Biochemist: A tyrosine, the second of an adjacent pair, sits in a loop of our target, 4-hydroxy-4-methyl-2-oxoglutarate aldolase from Gammaproteobacteria.

The target sequence is: MNTPDISDLYYSLPVIVDFNAYGKKDLVSGKIETVSCLNDNSKVREVLSTDGTNSILIVDGHASKEVALMGDKVAGIAKENKWEAVVINGYIRDVEHLHNIDLGIYALGTSPKKSNKENKGEISVDIQVQGVDIKPGYWAYIDQNGIIISPEELKINS

The starting minibinder, 73 residues long, is: MSEEELLLVGEIQKEADKLILKKFGIEEDSPEARRLRNKRGNQYWSKYYELKEQGLSKEEIRERLLEYVKSLQ

Folding the sequences together gives this model.
């Protein structure tokens, strides 16, 4: 079931749009983990270095264009640790390599600038993306049409 | 919230949002309509949980949510 079908069936679930897809994997879902950070990807790398089986990381980078919060190395770590997807409310780099990584990768756009690494940011916190409240433990359903956020796992039979 | 509860809240919100979009002349596929839908979804979930904590049946909750919609503009 794709995101248009989910949205038609579960009308009350919020929808986030205008993210671009950069990874090889499409049509992903998983339990949400969160990071909130500004121009510093230390916590993004830290979380993605843990087991991400059946999980999606959503990073609230506050839509900052100042630096890329993820490149090919961090995305490679996420794939190695079984993450389903990484959603960046912000910017990424190394996109020519990201297309080959079997991972869902979603961001607002690209920036060549390297992130700060001063161990700033917060893990497993409530975040807000495009006015949508997101808590750790919620679920995300993502494809090329957009991102759907649910407080519970949906019982979706394909 | 269970799948049944999501469907209930969604049906009620769909009717309410349709009336609000028409009343204010908001296009159904617009960014404004999407933001309204996202915001009201949270409001209806909050109202739903409030009513559920009172021990009301799903049918009673449906009627109270519809009344809540009518009390909104």
């Amino acid at each position: 079931m794709n995101t248009p079908d989910i949205s038609d069936l579960y009308y009350s679930l919020p929808v986030i749009v205008d993210f671009n897809a950069y990874g090889k994997k499409d049509l992903v879902s998983g339990k949400i983990e969160t990071v909130s950070c500004l121009n510093d990807n230390s916590k993004v790398r830290e979380v993605l270095s843990t087991d991400g089986t059946n999980s999606i990381l959503i990073v609230d980078g506050h839509a900052s264009k100042e630096v890329a919060l993820m490149g090919d190395k961090v995305a490679g770590i996420a794939k190695e640790n079984k993450w389903e997807a990484v959603v960046i409310n912000g910017y990424i780099r190394d996109v020519e390599h990201l297309h080959n990584i079997d991972l869902g990768i979603y961001a607002l756009g690209t920036s060549p600038k390297k992130s700060n690494k001063e161990n700033k940011g917060e893990i497993s916190v409530d975040i807000q993306v495009q006015g949508v409240d997101i808590k750790p433990g919620y679920w995300a359903y993502i494809d090329q049409n957009g991102i759907i956020i649910s407080p519970e796992e949906l019982k979706i039979n394909s | 919230m269970s799948e049944e509860e999501l469907l209930l809240v969604g049906e009620i919100q769909k009717e309410a949002d349709k009336l609000i979009l028409k009343k204010f002349g908001i296009e159904e596929d617009s960014p404004e309509a999407r933001r309204l839908r996202n915001k009201r979804g949270n409001q209806y979930w909050s109202k739903y949980y409030e009513l559920k904590e009172q021990g009301l049946s799903k049918e009673e909750i449906r009627e109270r949510l519809l009344e809540y919609v009518k009390s909104l503009q």

How do they meet?

Structural biologist: That tyrosine is target Y11. Binder helix 1 lies along target L9 to S12, helix 2 reaches target S7, Y11 and residues around V15, and helix 3 meets target S12, L13 and P151. These structures and binding outcomes, however plausible, are computed rather than measured. Each trial mutates the binder and is compared with the baseline, the best design so far.

Biochemist: Would ordering E3A+K14E+R37H give me a better binder?

Structural biologist: No, a worse one is predicted. In the baseline, binder E3 hydrogen-bonds to target Y10, K14 rests against target Y11, and R37 hydrogen-bonds to the backbone of target S7 and Y11. The variant has no reliable placement. Histidine may be too short to replace that arginine, though the mutations cannot be separated.

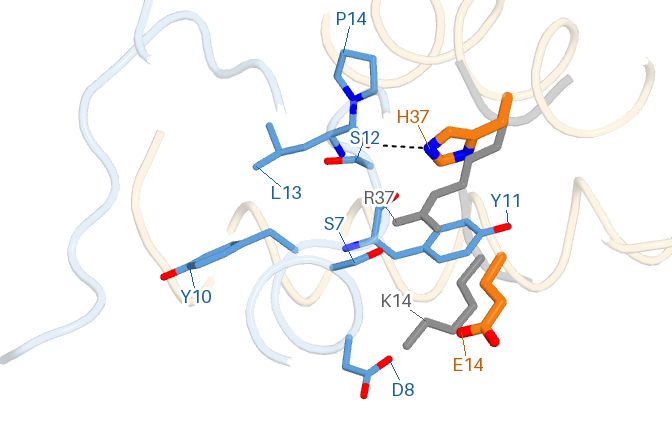
Binder R37H and K14E near target S7, Y10 and Y11, with old side chains gray, new ones orange and target residues blue. Only one of the repeated predictions is pictured each time, with dashes for its possible hydrogen bonds; the text follows the consensus of the predictions, so the two can differ.

Biochemist: Is R37K+W45R tighter or looser than the baseline?

Structural biologist: Looser, by prediction, with no trustworthy pose. Lysine keeps the charge of binder R37 but lacks its branched hydrogen-bonding group. Binder W45, in helix 3, normally covers target S12, L13 and P151, a partly nonpolar patch that may suit arginine poorly.

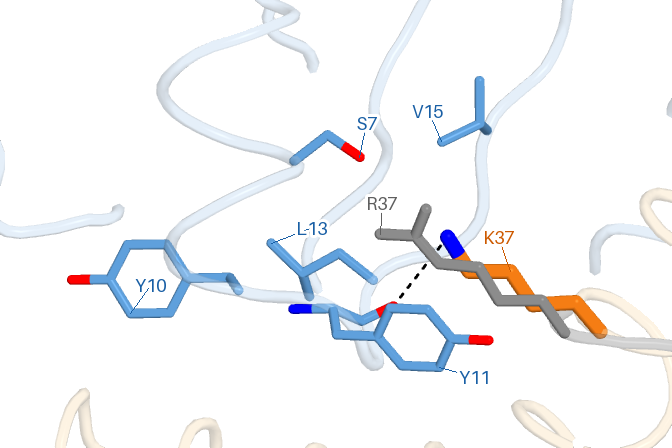
Binder R37K near target S7, Y11 and L13.

Biochemist: Characterise the effect of R37A+W45M.

Structural biologist: Unfavourable: predicted binding suffers, and the docking is uncertain. Alanine cannot make the side-chain hydrogen bonds of binder R37, while methionine lacks the broad ring of W45 and its hydrogen-bond donor for target S12. Either loss could matter.

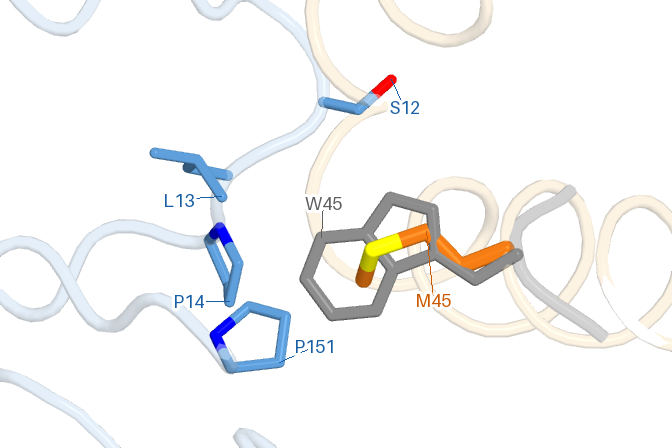
Binder W45M near target S12, L13 and P151.

Biochemist: Is L7Y+N38H predicted to improve on the baseline?

Structural biologist: No, it is a step backward, without a dependable model of the complex. Binder L7 ordinarily nestles against target L9 and Y10. Binder N38, in helix 2, fits against target P14 and V132 and hydrogen-bonds to the V15 backbone. Bulkier rings may disturb either fit.

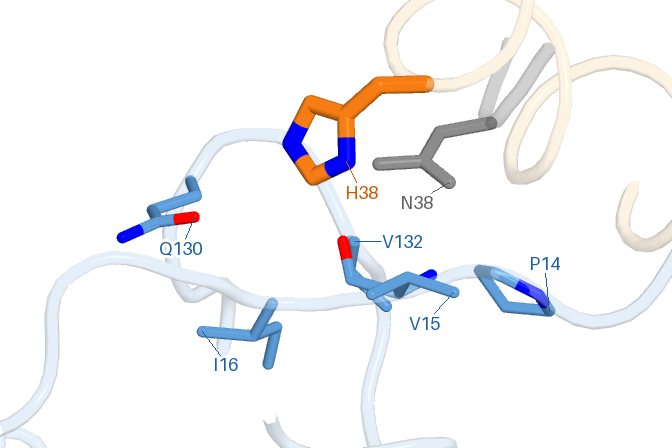
Binder N38H near target P14, V15 and V132.

Biochemist: Does L7V+K14G+R34W impair binding?

Structural biologist: Yes, modelled binding is impaired, and the new contacts are unclear. Valine shortens the side chain facing target L9 and Y10, while glycine removes the one against target Y11 and may loosen helix 1. Binder R34, which touches target V17 and hydrogen-bonds to Q130, also goes, so the cause is ambiguous.

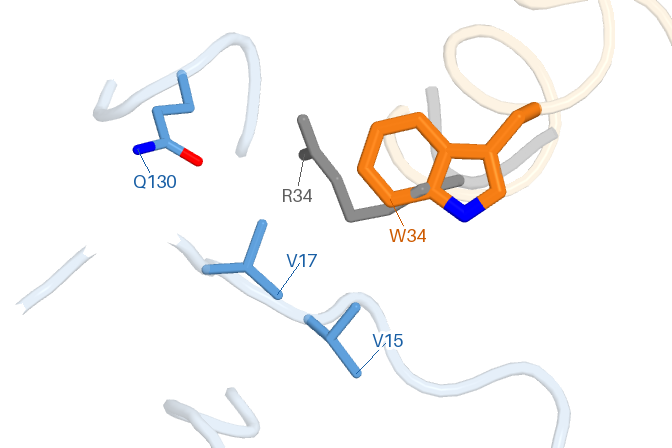
Binder R34W near target V15, V17 and Q130.

Biochemist: Would Q13F+W45M be a better binder to order?

Structural biologist: No, it is expected to be worse, and no convincing arrangement emerges. Binder Q13 lies against target Y11 and S12, where phenylalanine might crowd the loop. W45M again removes an aromatic ring, but again alongside another mutation.

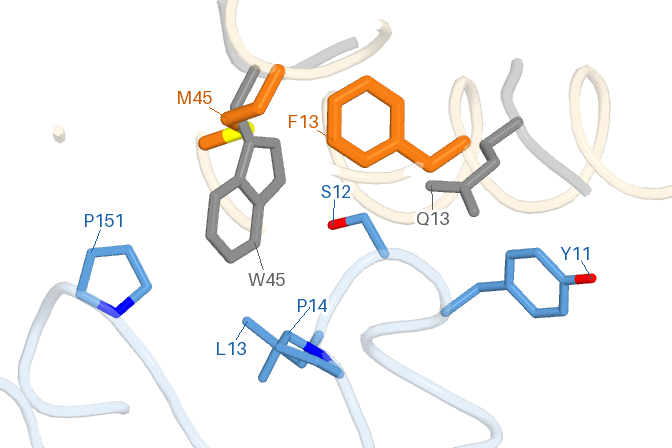
Binder W45M and Q13F, laid onto the earlier design's pose, near target Y11, S12 and P151.

Biochemist: Does E3R+N38Y+G41T bind more tightly or more loosely?

Structural biologist: More loosely, the prediction says, leaving the pose unresolved. E3R reverses a charge beside target Y10, and N38Y removes the amide that bonds to the target V15 backbone. Binder G41, in a loop, only grazes target S12, but threonine could restrict that turn.

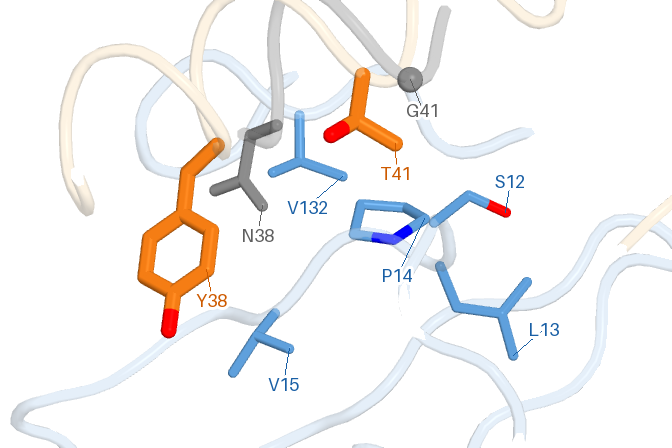
Binder N38Y and G41T near target S12, P14 and V15.

Biochemist: What is the effect of E3D+Q13H+K14E?

Structural biologist: Neutral: computed binding is about the same. Binder D3 keeps the hydrogen bond to target Y10, H13 forms one to target S12, and E14 still touches target Y11. Elsewhere, binder M1 gains packing against target E152, but contacts with target V17 and V132 go, as does binder W45's hydrogen bond. Gains and losses may cancel, and the starting design remains the baseline.

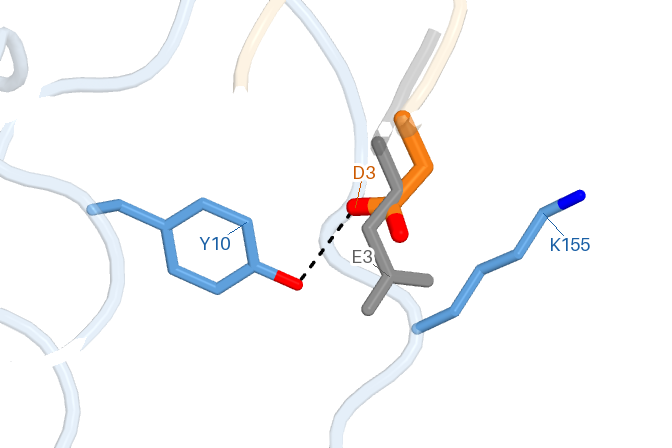
Binder E3D near target Y10 and K155.

Biochemist: Is M1Y+E3F an improvement?

Structural biologist: No, a predicted step backward. In the baseline, binder M1 bonds through its backbone to target E152, and E3 bonds to target Y10. Two aromatic rings may fit poorly at this end of the binder, though there is no credible pose to show it.

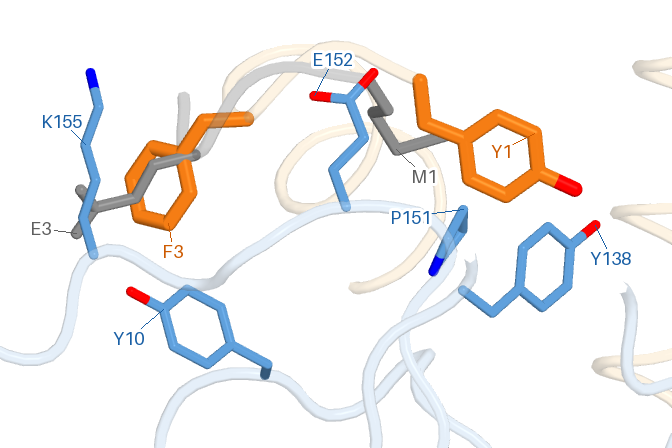
Binder E3F and M1Y near target Y10, E152 and K155.

Biochemist: Does L7I+Y44K+W45F impair binding?

Structural biologist: No, it improves predicted binding and becomes the baseline. Binder I7 keeps the contacts with target L9 and Y10. Where binder Y44 had no lasting contact, K44 hydrogen-bonds to the target S12 backbone. Binder F45 retains target S12 and P151, and N42 gains a hydrogen bond to target Y138. Helix 3 may profit from a flexible donor beside a smaller ring, but no mutation is tested alone.

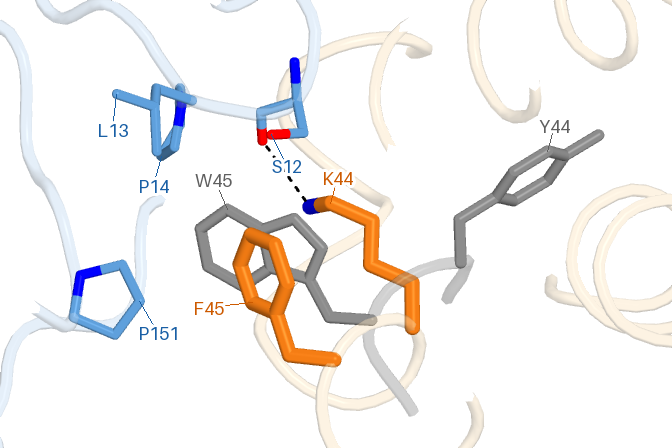
Binder W45F and Y44K near target S12, L13 and P151.

Biochemist: Would ordering R34I+N42E get me a better binder than I now have?

Structural biologist: Yes, a better one is predicted, and both mutations carry forward. Binder I34 touches target V17 as arginine did, plausibly a better match for that nonpolar side chain. Binder E42 keeps the hydrogen bond to target Y138, perhaps strengthened by its charge. Packing against target Y138 is lost, as is binder F45's contact with target P151.

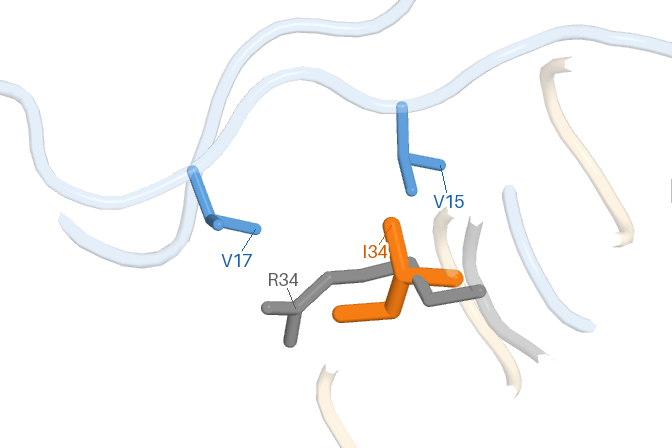
Binder R34I near target V15 and V17.

Biochemist: Is E3V+L6F tighter or looser than that?

Structural biologist: Far looser in the prediction, with no settled pose. Valine gives up binder E3's hydrogen bond to target Y10 and has less reach toward target K155. The backbone of binder L6 bonds to target S12, so a larger side chain there might push helix 1 away.

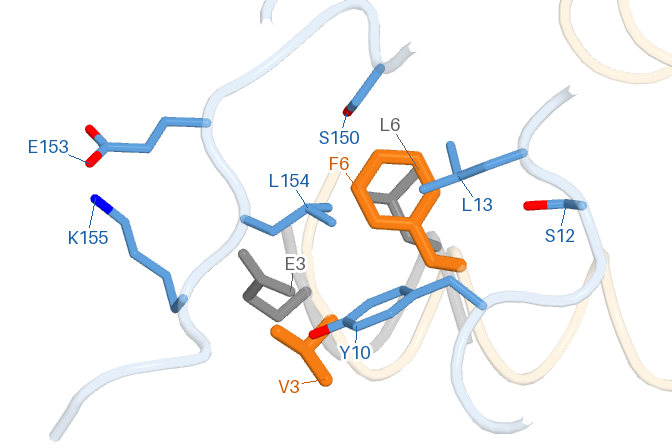
Binder L6F and E3V near target Y10, S12 and K155.

Biochemist: How would you characterise E3L+K14R?

Structural biologist: Favourable: modelled binding improves, making this the baseline. Binder L3 loses the hydrogen bond to target Y10 but lies against Y10, L154 and K155, suggesting that nonpolar packing can replace it. Binder R14 stays against target Y11 and adds a hydrogen bond to the target D8 backbone, probably through its longer reach. Binder L6 also picks up target E152.

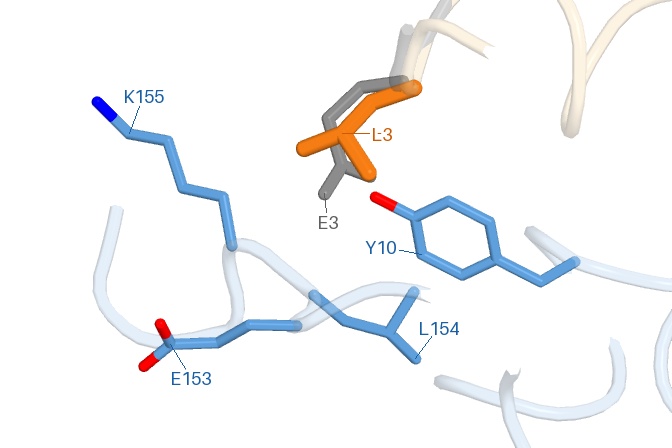
Binder E3L near target Y10, L154 and K155.

Biochemist: Is L6A+I7K expected to be an improvement?

Structural biologist: No, a large step backward, and the binder cannot be placed reliably. In the baseline, binder L6 presses against target Y10 and E152, and I7 against target L9 and Y10. Shrinking one and charging the other probably spoils the nonpolar cover around that tyrosine.

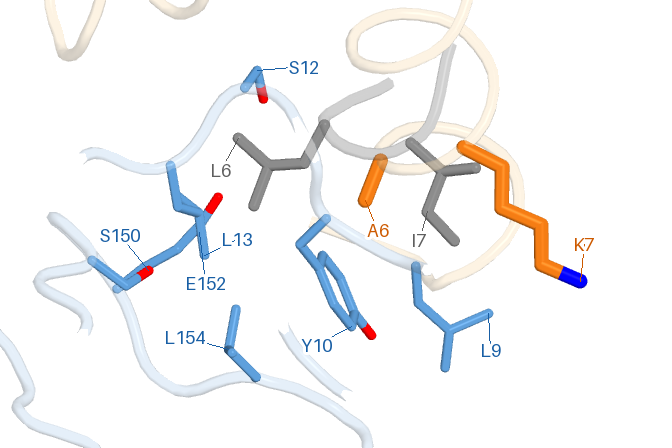
Binder L6A and I7K near target L9, Y10 and E152.

Biochemist: Does L3E+R14K+F45L impair binding?

Structural biologist: Yes, predicted binding is severely impaired, with no clear pose. Two mutations restore earlier residues that lacked the contacts with target L154 and D8. That earlier baseline still docked, however, and differs from this variant only by F45L, which suggests that the ring against target S12 matters too.

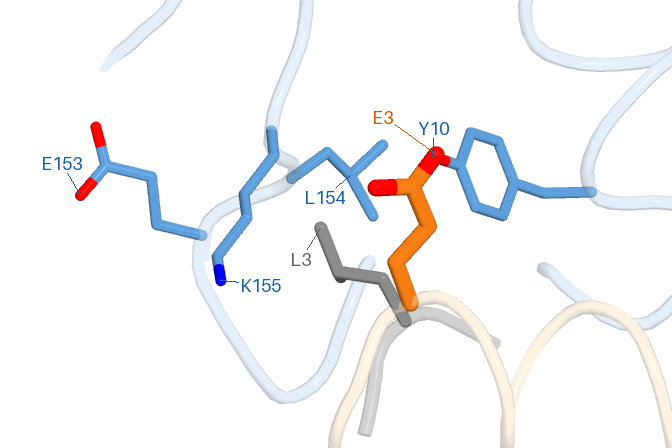
Binder L3E near target Y10, L154 and K155.

Biochemist: Would I get a better binder by ordering E5D+L21R?

Structural biologist: Yes, according to the prediction, and both are kept. Binder position 5 has no stable target contact with either residue. Binder L21 had none either, but R21 reaches from helix 1 to hydrogen-bond with target Y11. That long polar side chain is the likelier explanation, although it is not isolated.

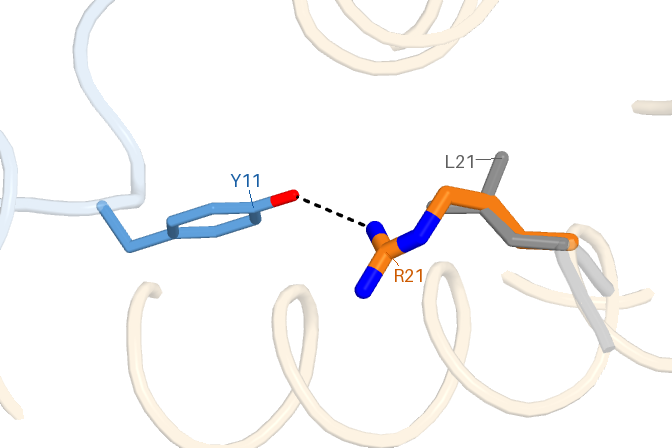
Binder L21R near target Y11.

Biochemist: Relative to that baseline, is L8I+Q43E tighter or looser?

Structural biologist: Tighter, as computed, so both carry forward. Neither binder position 8 in helix 1 nor 43 in helix 3 consistently touches the target, before or after, and binder M1 loses its backbone bond to target E152. The contacts do not explain this gain.

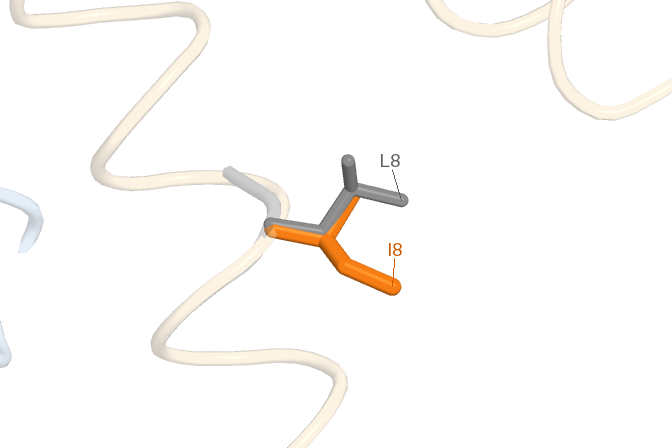
Binder L8I, with no target residue close enough to be drawn.

Biochemist: Which design is best overall?

Structural biologist: That one, which is predicted to bind far better than the start and has a confidently modelled interface. It carries E3L+E5D+L7I+L8I+K14R+L21R+R34I+N42E+Q43E+Y44K+W45F.

Its sequence is: MSLEDLIIVGEIQREADKLIRKKFGIEEDSPEAIRLRNKRGEEKFSKYYELKEQGLSKEEIRERLLEYVKSLQ

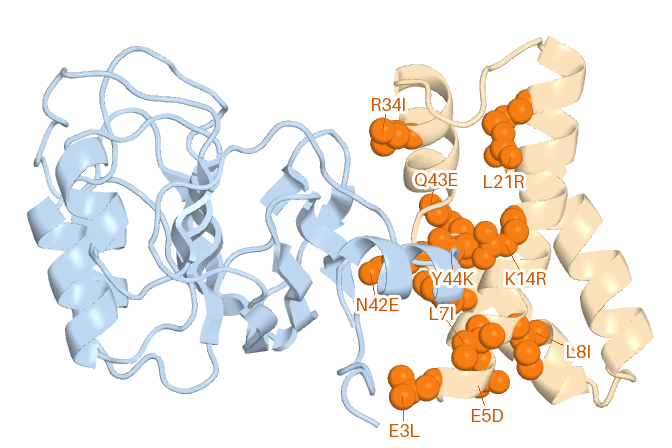
The whole final complex, with the target pale blue, the binder pale orange and side chains that differ from the start as orange spheres.

Biochemist: What does this target want from a binder?

Structural biologist: The predictions favour aliphatic side chains early in helix 1: binder L6 and I7 around target Y10, and binder L3 against target L154 and K155. Around target Y11 they favour polar partners, with binder D17 and R21 bonding to the tyrosine and binder R14 and R37 reaching the nearby target backbone.

In helix 2, they also favour nonpolar I34 against target V17 and the compact amide of N38 at the target V15 backbone. In helix 3, they favour an acceptor at 42 for target Y138, with lysine at 44 and an aromatic ring at 45 beside target S12.

They disfavour replacing binder R37, putting rings at 38, losing the ring at 45, resizing L6 or charging position 7. Those warnings come from combined mutations, so each is an inference about predicted binding.